# Editing a minibinder against a Chlorobiaceae FeoC domain protein

The target is the transcriptional regulator HTH-type FeoC domain-containing protein from Chlorobiaceae.

Target sequence: MTLTDIRDYLRQERSASLKEISSHFKADASLVESMLDQWILKGRVVARRSDASGSACCGKCGGAGHVRYEWVG

Starting binder: SSLKDKLAIMETLNTFLFIVDAIENNDKDAEKELKILQKFPKKHQKEAIKEFKKYWLKHRKDLKKKAKTKENKKAFEVIEKLVKNQ

Modelled complex:
Amino acid sequence: MTLTDIRDYLRQERSASLKEISSHFKADASLVESMLDQWILKGRVVARRSDASGSACCGKCGGAGHVRYEWVG
Amino acid sequence: SSLKDKLAIMETLNTFLFIVDAIENNDKDAEKELKILQKFPKKHQKEAIKEFKKYWLKHRKDLKKKAKTKENKKAFEVIEKLVKNQ
Repeated sequence: MTLTDIRDYLRQERSASLKEISSHFKADASLVESMLDQWILKGRVVARRSDASGSACCGKCGGAGHVRYEWVG
Repeated sequence: SSLKDKLAIMETLNTFLFIVDAIENNDKDAEKELKILQKFPKKHQKEAIKEFKKYWLKHRKDLKKKAKTKENKKAFEVIEKLVKNQ
């Protein structure tokens, strides 16, 4: 699994979570995260935190968010 | 020492792949990344090419078409020669 493998996967899927990418490549999540950080630095990928869908303003609502990586380049 | 070699080979491979991305997006960074690549030890370049060659051979025709600028066309030819000579 290489930088272009992750790039090509995410470009095809448009968005994916860290778990989805790690599972697809059967790769360590920290390695996958490191590679995604490289693409974020290049401006090809953004990490988007999924907020809880409510307008709930308490801190617990904010803690339920999920991070998805999106291809933007 | 073995760990240091593996990390340097991975860094070399990543530089190859950044050149590919720059060519694909018609980005001027390809020349900068190519200069970085050429400073890596030849031993590490040869090892990185073993993995990189798989991607290159699969995509080289499309990448050749996408290399529009003089700088990116030159970068394409340098990489092509490196892969061919391995």

Every structure and outcome here comes from computer prediction, and none has been measured in the lab.

## Round 1: F40M

With F40M, the binder ranks about the same as the starting design, which remains the parent. Position 40 lies in a binder loop, and the edit trades a rigid aromatic ring for a flexible side chain that is still hydrophobic. Neither version has a reliably predicted placement on the target, so there are no contacts to compare. That also makes the tie weak evidence about what this position tolerates.

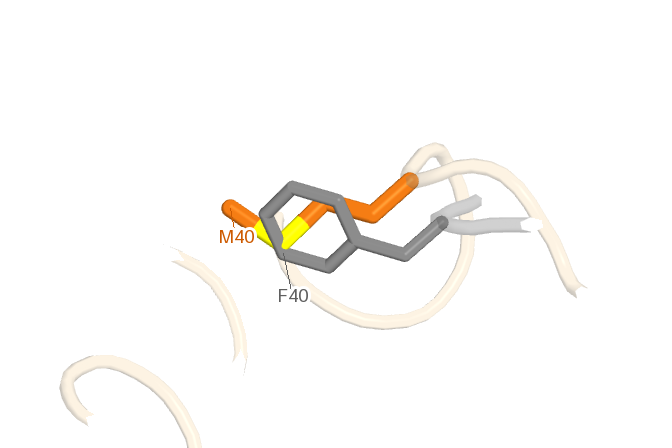
F40M, with the old side chain in gray and the new one in orange; target residues are blue in the close-ups, but none is near enough to appear here. Only one of the repeated predictions is pictured each time, with dashes for its possible hydrogen bonds; the text goes by what most predictions agree on, which may be fewer bonds.

## Round 2: F18M

F18M, in the binder's first helix, leaves the ranking essentially unchanged, and the parent stays. How the two chains meet is uncertain with either residue. Methionine keeps much of phenylalanine's greasy bulk, which may be why it can stand in, but no dependable contact supports that reading.

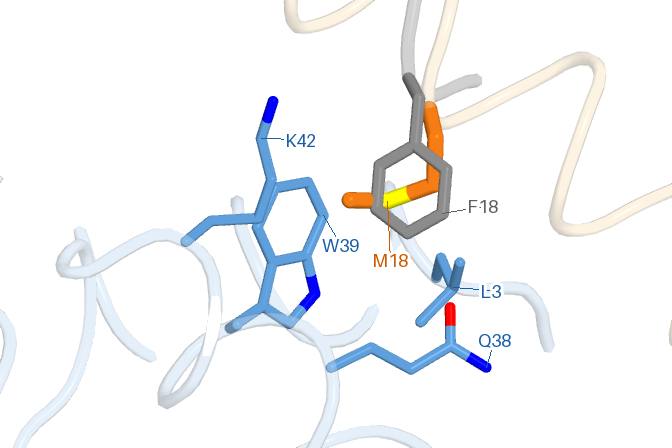
F18M shown with target L3, Q38, W39 and K42.

## Round 3: F18H

The edit F18H ranks worse than the parent and is dropped. Again, neither design settles convincingly on the target. Histidine keeps an aromatic ring but is smaller and much more polar. Since methionine is tolerated and histidine is not, a tentative inference is that hydrophobic character matters more than a ring at position 18.

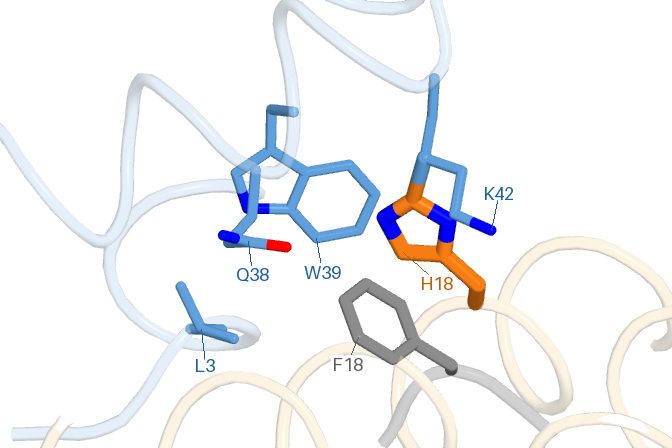
F18H alongside target L3, Q38, W39 and K42.

## Round 4: E24Y

Making E24Y gives a design that ranks worse, so E24 stays. The edit removes a negative charge from the first helix and puts a large aromatic group in its place. Either change could be responsible, and with the docking uncertain before and after, contacts cannot tell them apart.

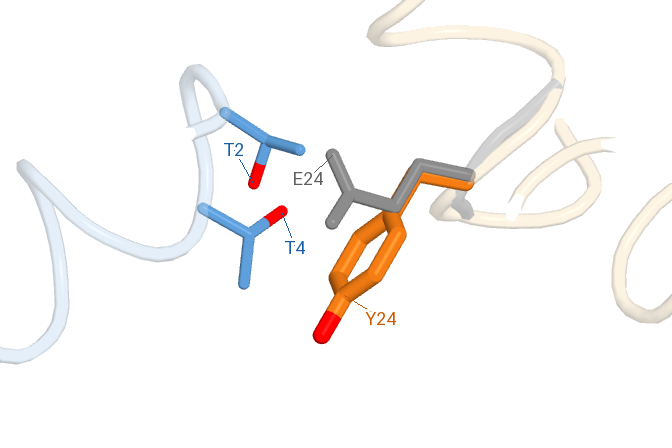
E24Y with target T2 and T4, the old binder being overlaid on the new pose.

## Round 5: D21E

D21E also ranks worse, and the starting design is still the parent. This first-helix edit keeps the negative charge and lengthens the side chain by one methylene. Neither complex is predicted well enough to assign contacts. Because the charge is unchanged, the loss may reflect the reach or flexibility of the acidic group.

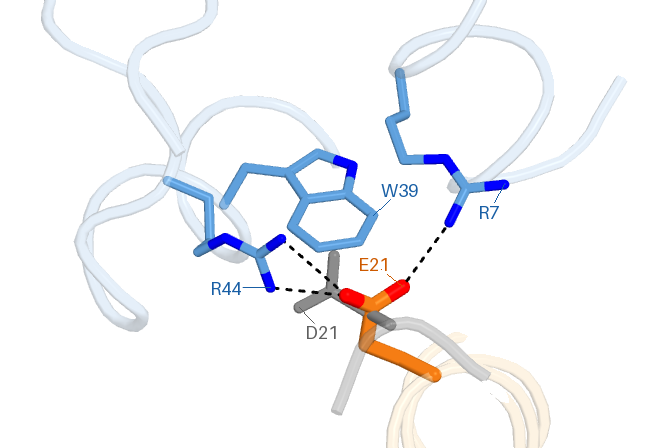
D21E together with target R7, W39 and R44.

## Round 6: N25L

N25L ranks better and becomes the new parent. With asparagine at this first-helix position, the binder has no trustworthy placement. With leucine it has one, and L25 rests against target R44, in a loop, and W71, in a strand.

Tryptophan offers a broad nonpolar face, and arginine has a hydrocarbon stretch below its charged tip. Leucine can lie against both without burying a polar amide, so it plausibly gives the helix an anchor that asparagine does not.

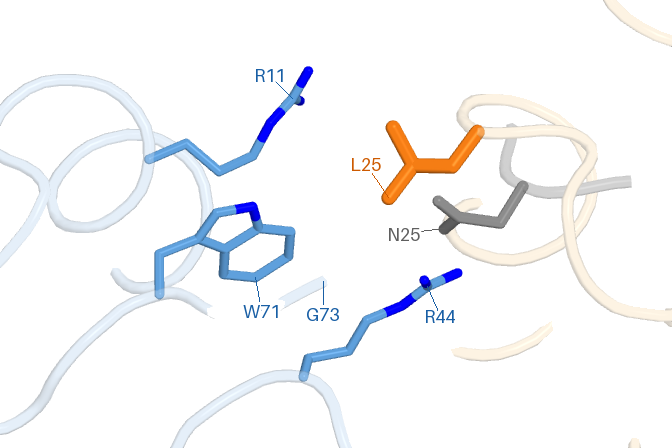
N25L amid target R11, R44, W71 and G73.

## Round 7: L17K

Compared with the N25L parent, L17K ranks worse and is discarded. The parent's L17, in the first helix, nestles against L3 and T4 in a helix near the target's N terminus. With lysine there, the prediction no longer places the binder with confidence. The likely reason is that a charged, flexible side chain is a poor cover for the target's leucine and the methyl group of its threonine.

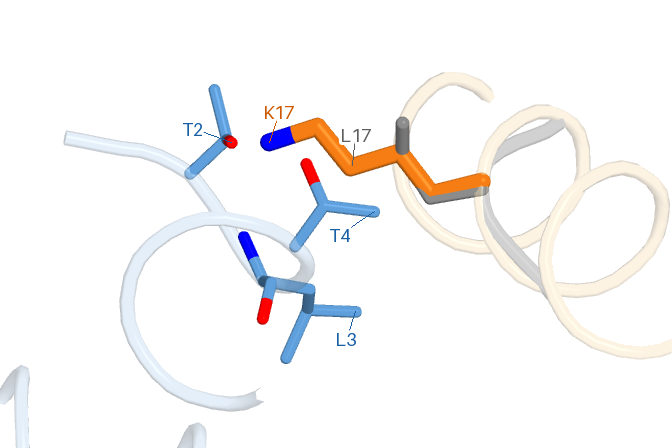
L17K near target T2, L3 and T4, with the variant superimposed on the earlier design's pose.

## Round 8: K6Q

K6Q ranks better, so the parent now carries K6Q/N25L. Position 6 is early in the first helix, and neither lysine nor glutamine makes a consistent contact with the target. The one change noted elsewhere is that binder L17 stops touching target L3.

These contacts do not explain the gain. Removing a positive charge could have an indirect effect on the helix or on its approach to the target, but that is speculation.

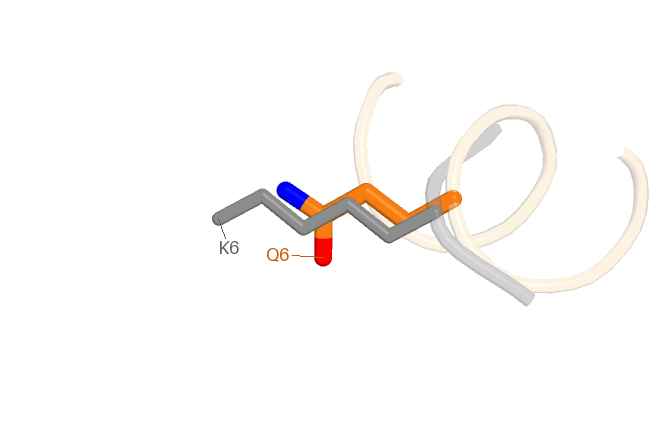
K6Q, with no target residue close enough to be drawn.

## Round 9: N14M

The N14M variant ranks far worse, and the parent keeps N14. That asparagine, in the first helix, sits against target L3, whereas the methionine variant has no dependable docking at all.

A hydrophobic residue might seem a natural partner for a leucine, but one neighbor does not define a site. Methionine is longer and lacks the amide, so the position may need a compact or polar side chain. This edit cannot separate the two.

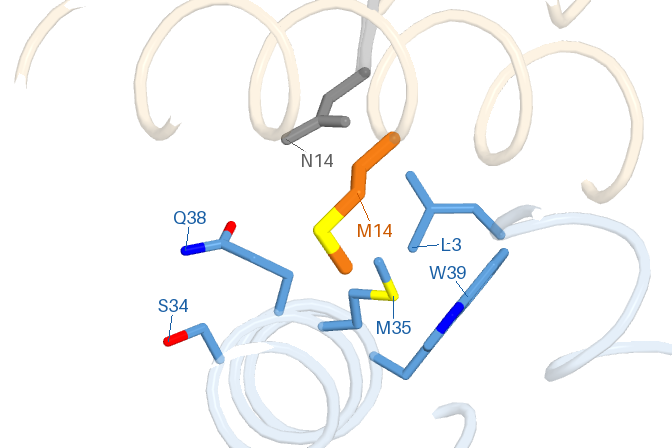
N14M shown with target L3, S34, M35, Q38 and W39.

## Round 10: K28N

With K28N, the design ranks far worse, so the edit is not kept. K28 sits in the loop after the binder's first helix and has no persistent target contact in this parent, yet replacing it with asparagine leaves the whole placement uncertain. The contacts give no reason for such a large drop. Lysine's length, its charge or its effect on the loop's shape might each matter.

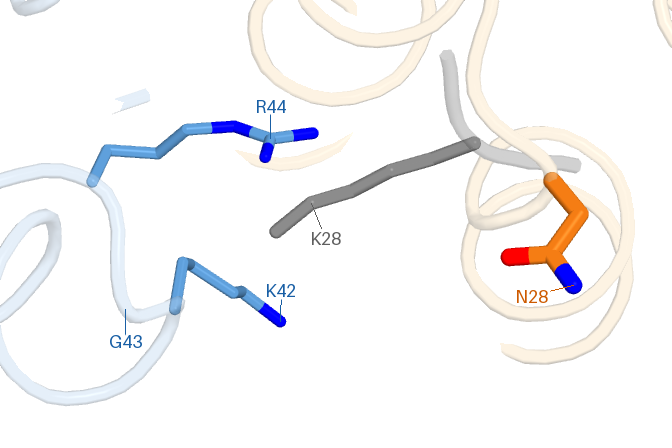
K28N beside target K42, G43 and R44.

## Round 11: L25D

L25D ranks far worse than the parent, and leucine stays. L25 lies against target R44 and W71, and with aspartate the binder loses its well-defined position.

An acid near an arginine could in principle form a salt bridge. However, aspartate is short and costly to strip of water, and it offers little to a tryptophan face. Together with the gain from N25L, this suggests that the spot calls for nonpolar packing, despite the charge nearby.

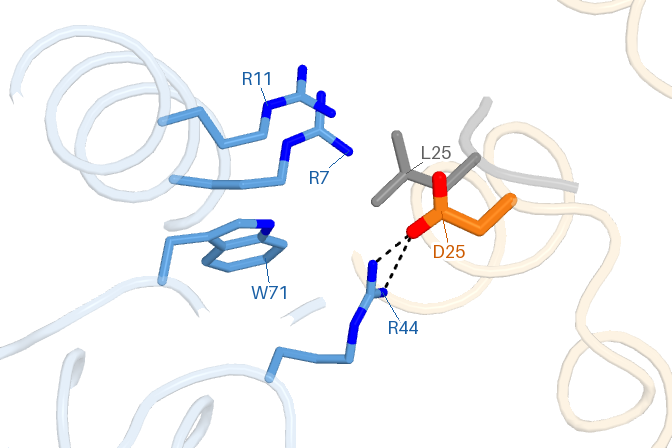
L25D among target R7, R11, R44 and W71.

## Round 12: D27S

Introducing D27S makes the design rank far worse, and the parent is unchanged. D27, in the loop after the first helix, forms a salt bridge with target R44. Serine has no charge and less reach, and the variant cannot be placed reliably.

The lost ion pair is the simplest explanation. It also suggests that R44 is held in two ways, with binder L25 providing packing and D27 answering its charge.

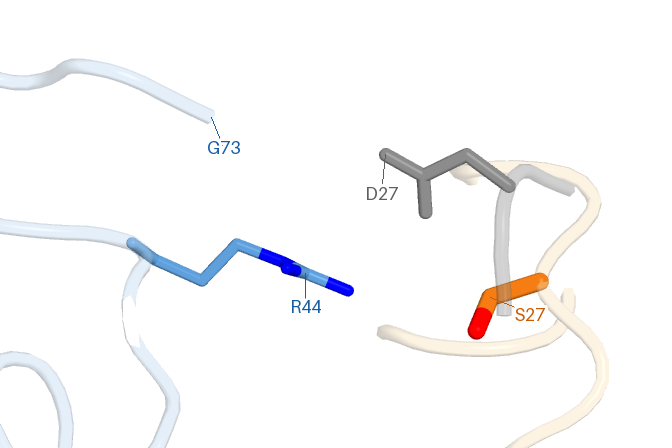
D27S with target R44 and G73.

## Round 13: L17Y

L17Y ranks far better and is carried forward, making the parent K6Q/L17Y/N25L. Before the edit, L17 leans on target T4. Afterward, Y17 lies against T2 and L3. Binder Y55, in the third helix, also changes from simply touching T4 to hydrogen bonding with it.

The broad tyrosine ring probably covers the start of the target's helix better than leucine does, which fits the poor showing of lysine here. It may also let Y55 settle into a better geometry. Both contact changes follow from one edit, so their shares of the gain are unknown.

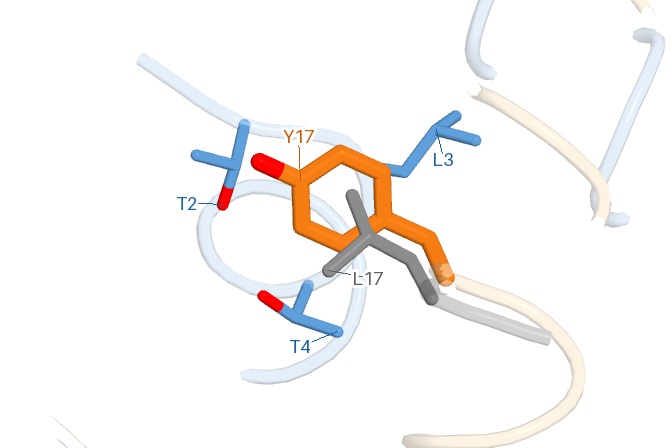
L17Y next to target T2, L3 and T4.

## Round 14: L25I

Against the new parent, L25I ranks far worse and is set aside. In this parent, L25 fits against target R7, R44 and W71. I25 only grazes R11 and R44, giving up R7 and W71. Binder K28 also loses a hydrogen bond to the backbone of target K42.

Leucine and isoleucine have the same atoms and similar hydrophobicity, so shape is the likely cause. Isoleucine branches at the beta carbon, which keeps its bulk near the backbone and restricts how it can turn in a helix. It apparently cannot fill the space that leucine reaches.

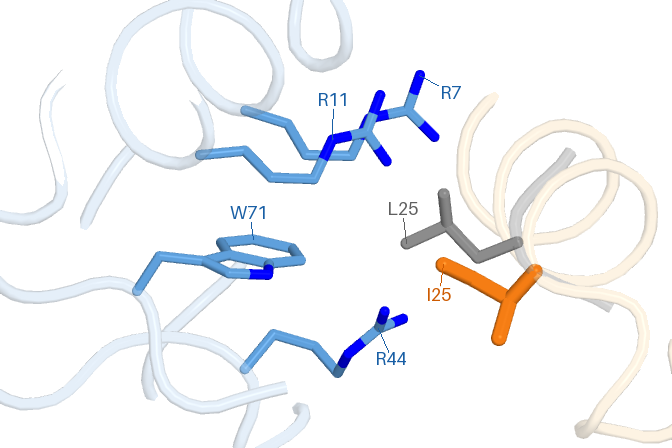
L25I shown with target R7, R11, R44 and W71.

## Round 15: K28E

The charge reversal K28E ranks far worse, so K28 is retained. In this parent, the lysine hydrogen bonds to the backbone of target K42 and lies along R44, even though that brings two positive charges close together. E28 makes only glancing contact with K42 and R44. Binder N14 picks up a contact with target Q38, which evidently does not compensate.

On charge alone, glutamate looks like the better partner. But lysine can donate a hydrogen bond to a backbone carbonyl, which glutamate cannot, and it has a longer hydrocarbon chain for packing. These features may outweigh the repulsion. Asparagine also fares badly here, in a parent without that bond, so the hydrogen bond is unlikely to be the whole story.

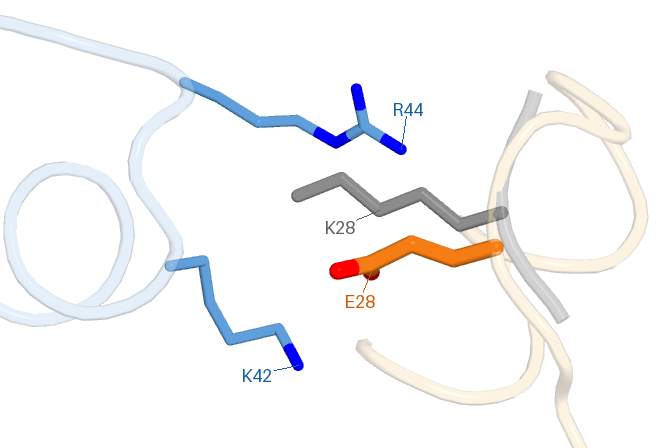
K28E alongside target K42 and R44.

## Round 16: L25M

L25M ranks about level with the parent, which keeps its leucine. M25 preserves the packing against target R7, R44 and W71 and also reaches R11, though that addition brings no clear benefit.

Like leucine, methionine is nonpolar and unbranched at the beta carbon. That shared profile would explain why both suit a position where asparagine, aspartate and isoleucine do less well.

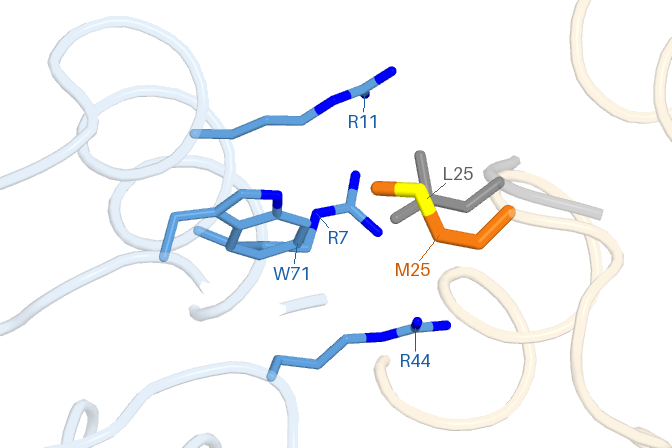
L25M amid target R7, R11, R44 and W71.

## The resulting design

The best design is K6Q/L17Y/N25L. It ranks far better than the start and has a confidently predicted interface, although whether it really binds is unknown.

Final sequence: SSLKDQLAIMETLNTFYFIVDAIELNDKDAEKELKILQKFPKKHQKEAIKEFKKYWLKHRKDLKKKAKTKENKKAFEVIEKLVKNQ

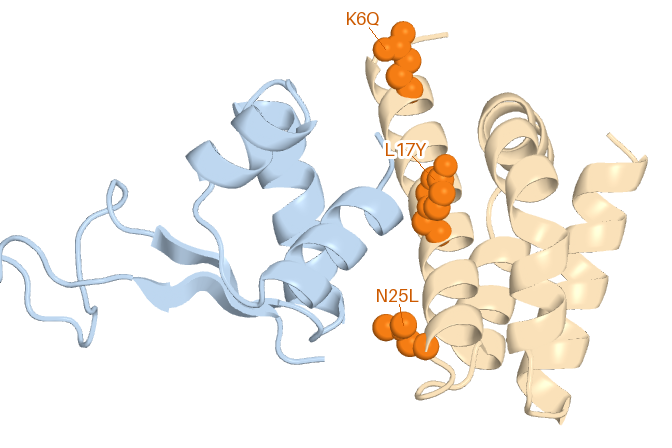
The whole final complex, with the target in pale blue, the binder in pale orange and the side chains that differ from the start as orange spheres.

## What this target wants from a binder

The predictions favor a helix that lays hydrophobic side chains on the target, with acidic residues alongside to meet its arginines. At binder position 25, leucine or methionine suits target R7, R44 and W71, while short polar residues and beta-branched isoleucine are disfavored. At position 17, tyrosine over target T2 and L3 is preferred to leucine, and lysine is one to avoid. Binder F18 rests on target L3, Q38, W39 and K42 and probably needs to stay hydrophobic. Binder N14, against target L3, is better left as it is than changed to methionine.

Among the acids, binder D27 pairs with target R44, and serine is a poor substitute. D21 bridges to target R7 and R44 while touching W39, and E24 pairs with R7. The predictions favor keeping both, although the edits at 21 and 24, like those at 18, are judged on a design with uncertain docking. Binder E33, in the second helix, forms a salt bridge with target K42, and Y55 hydrogen bonds to target T4, but neither is tested by an edit.

More acid is not automatically better on this basic surface. The predictions prefer lysine at binder position 28, where it meets the backbone of target K42 and lies along R44, over glutamate or asparagine. Away from the interface, they favor glutamine over lysine at position 6, for reasons the contacts do not reveal.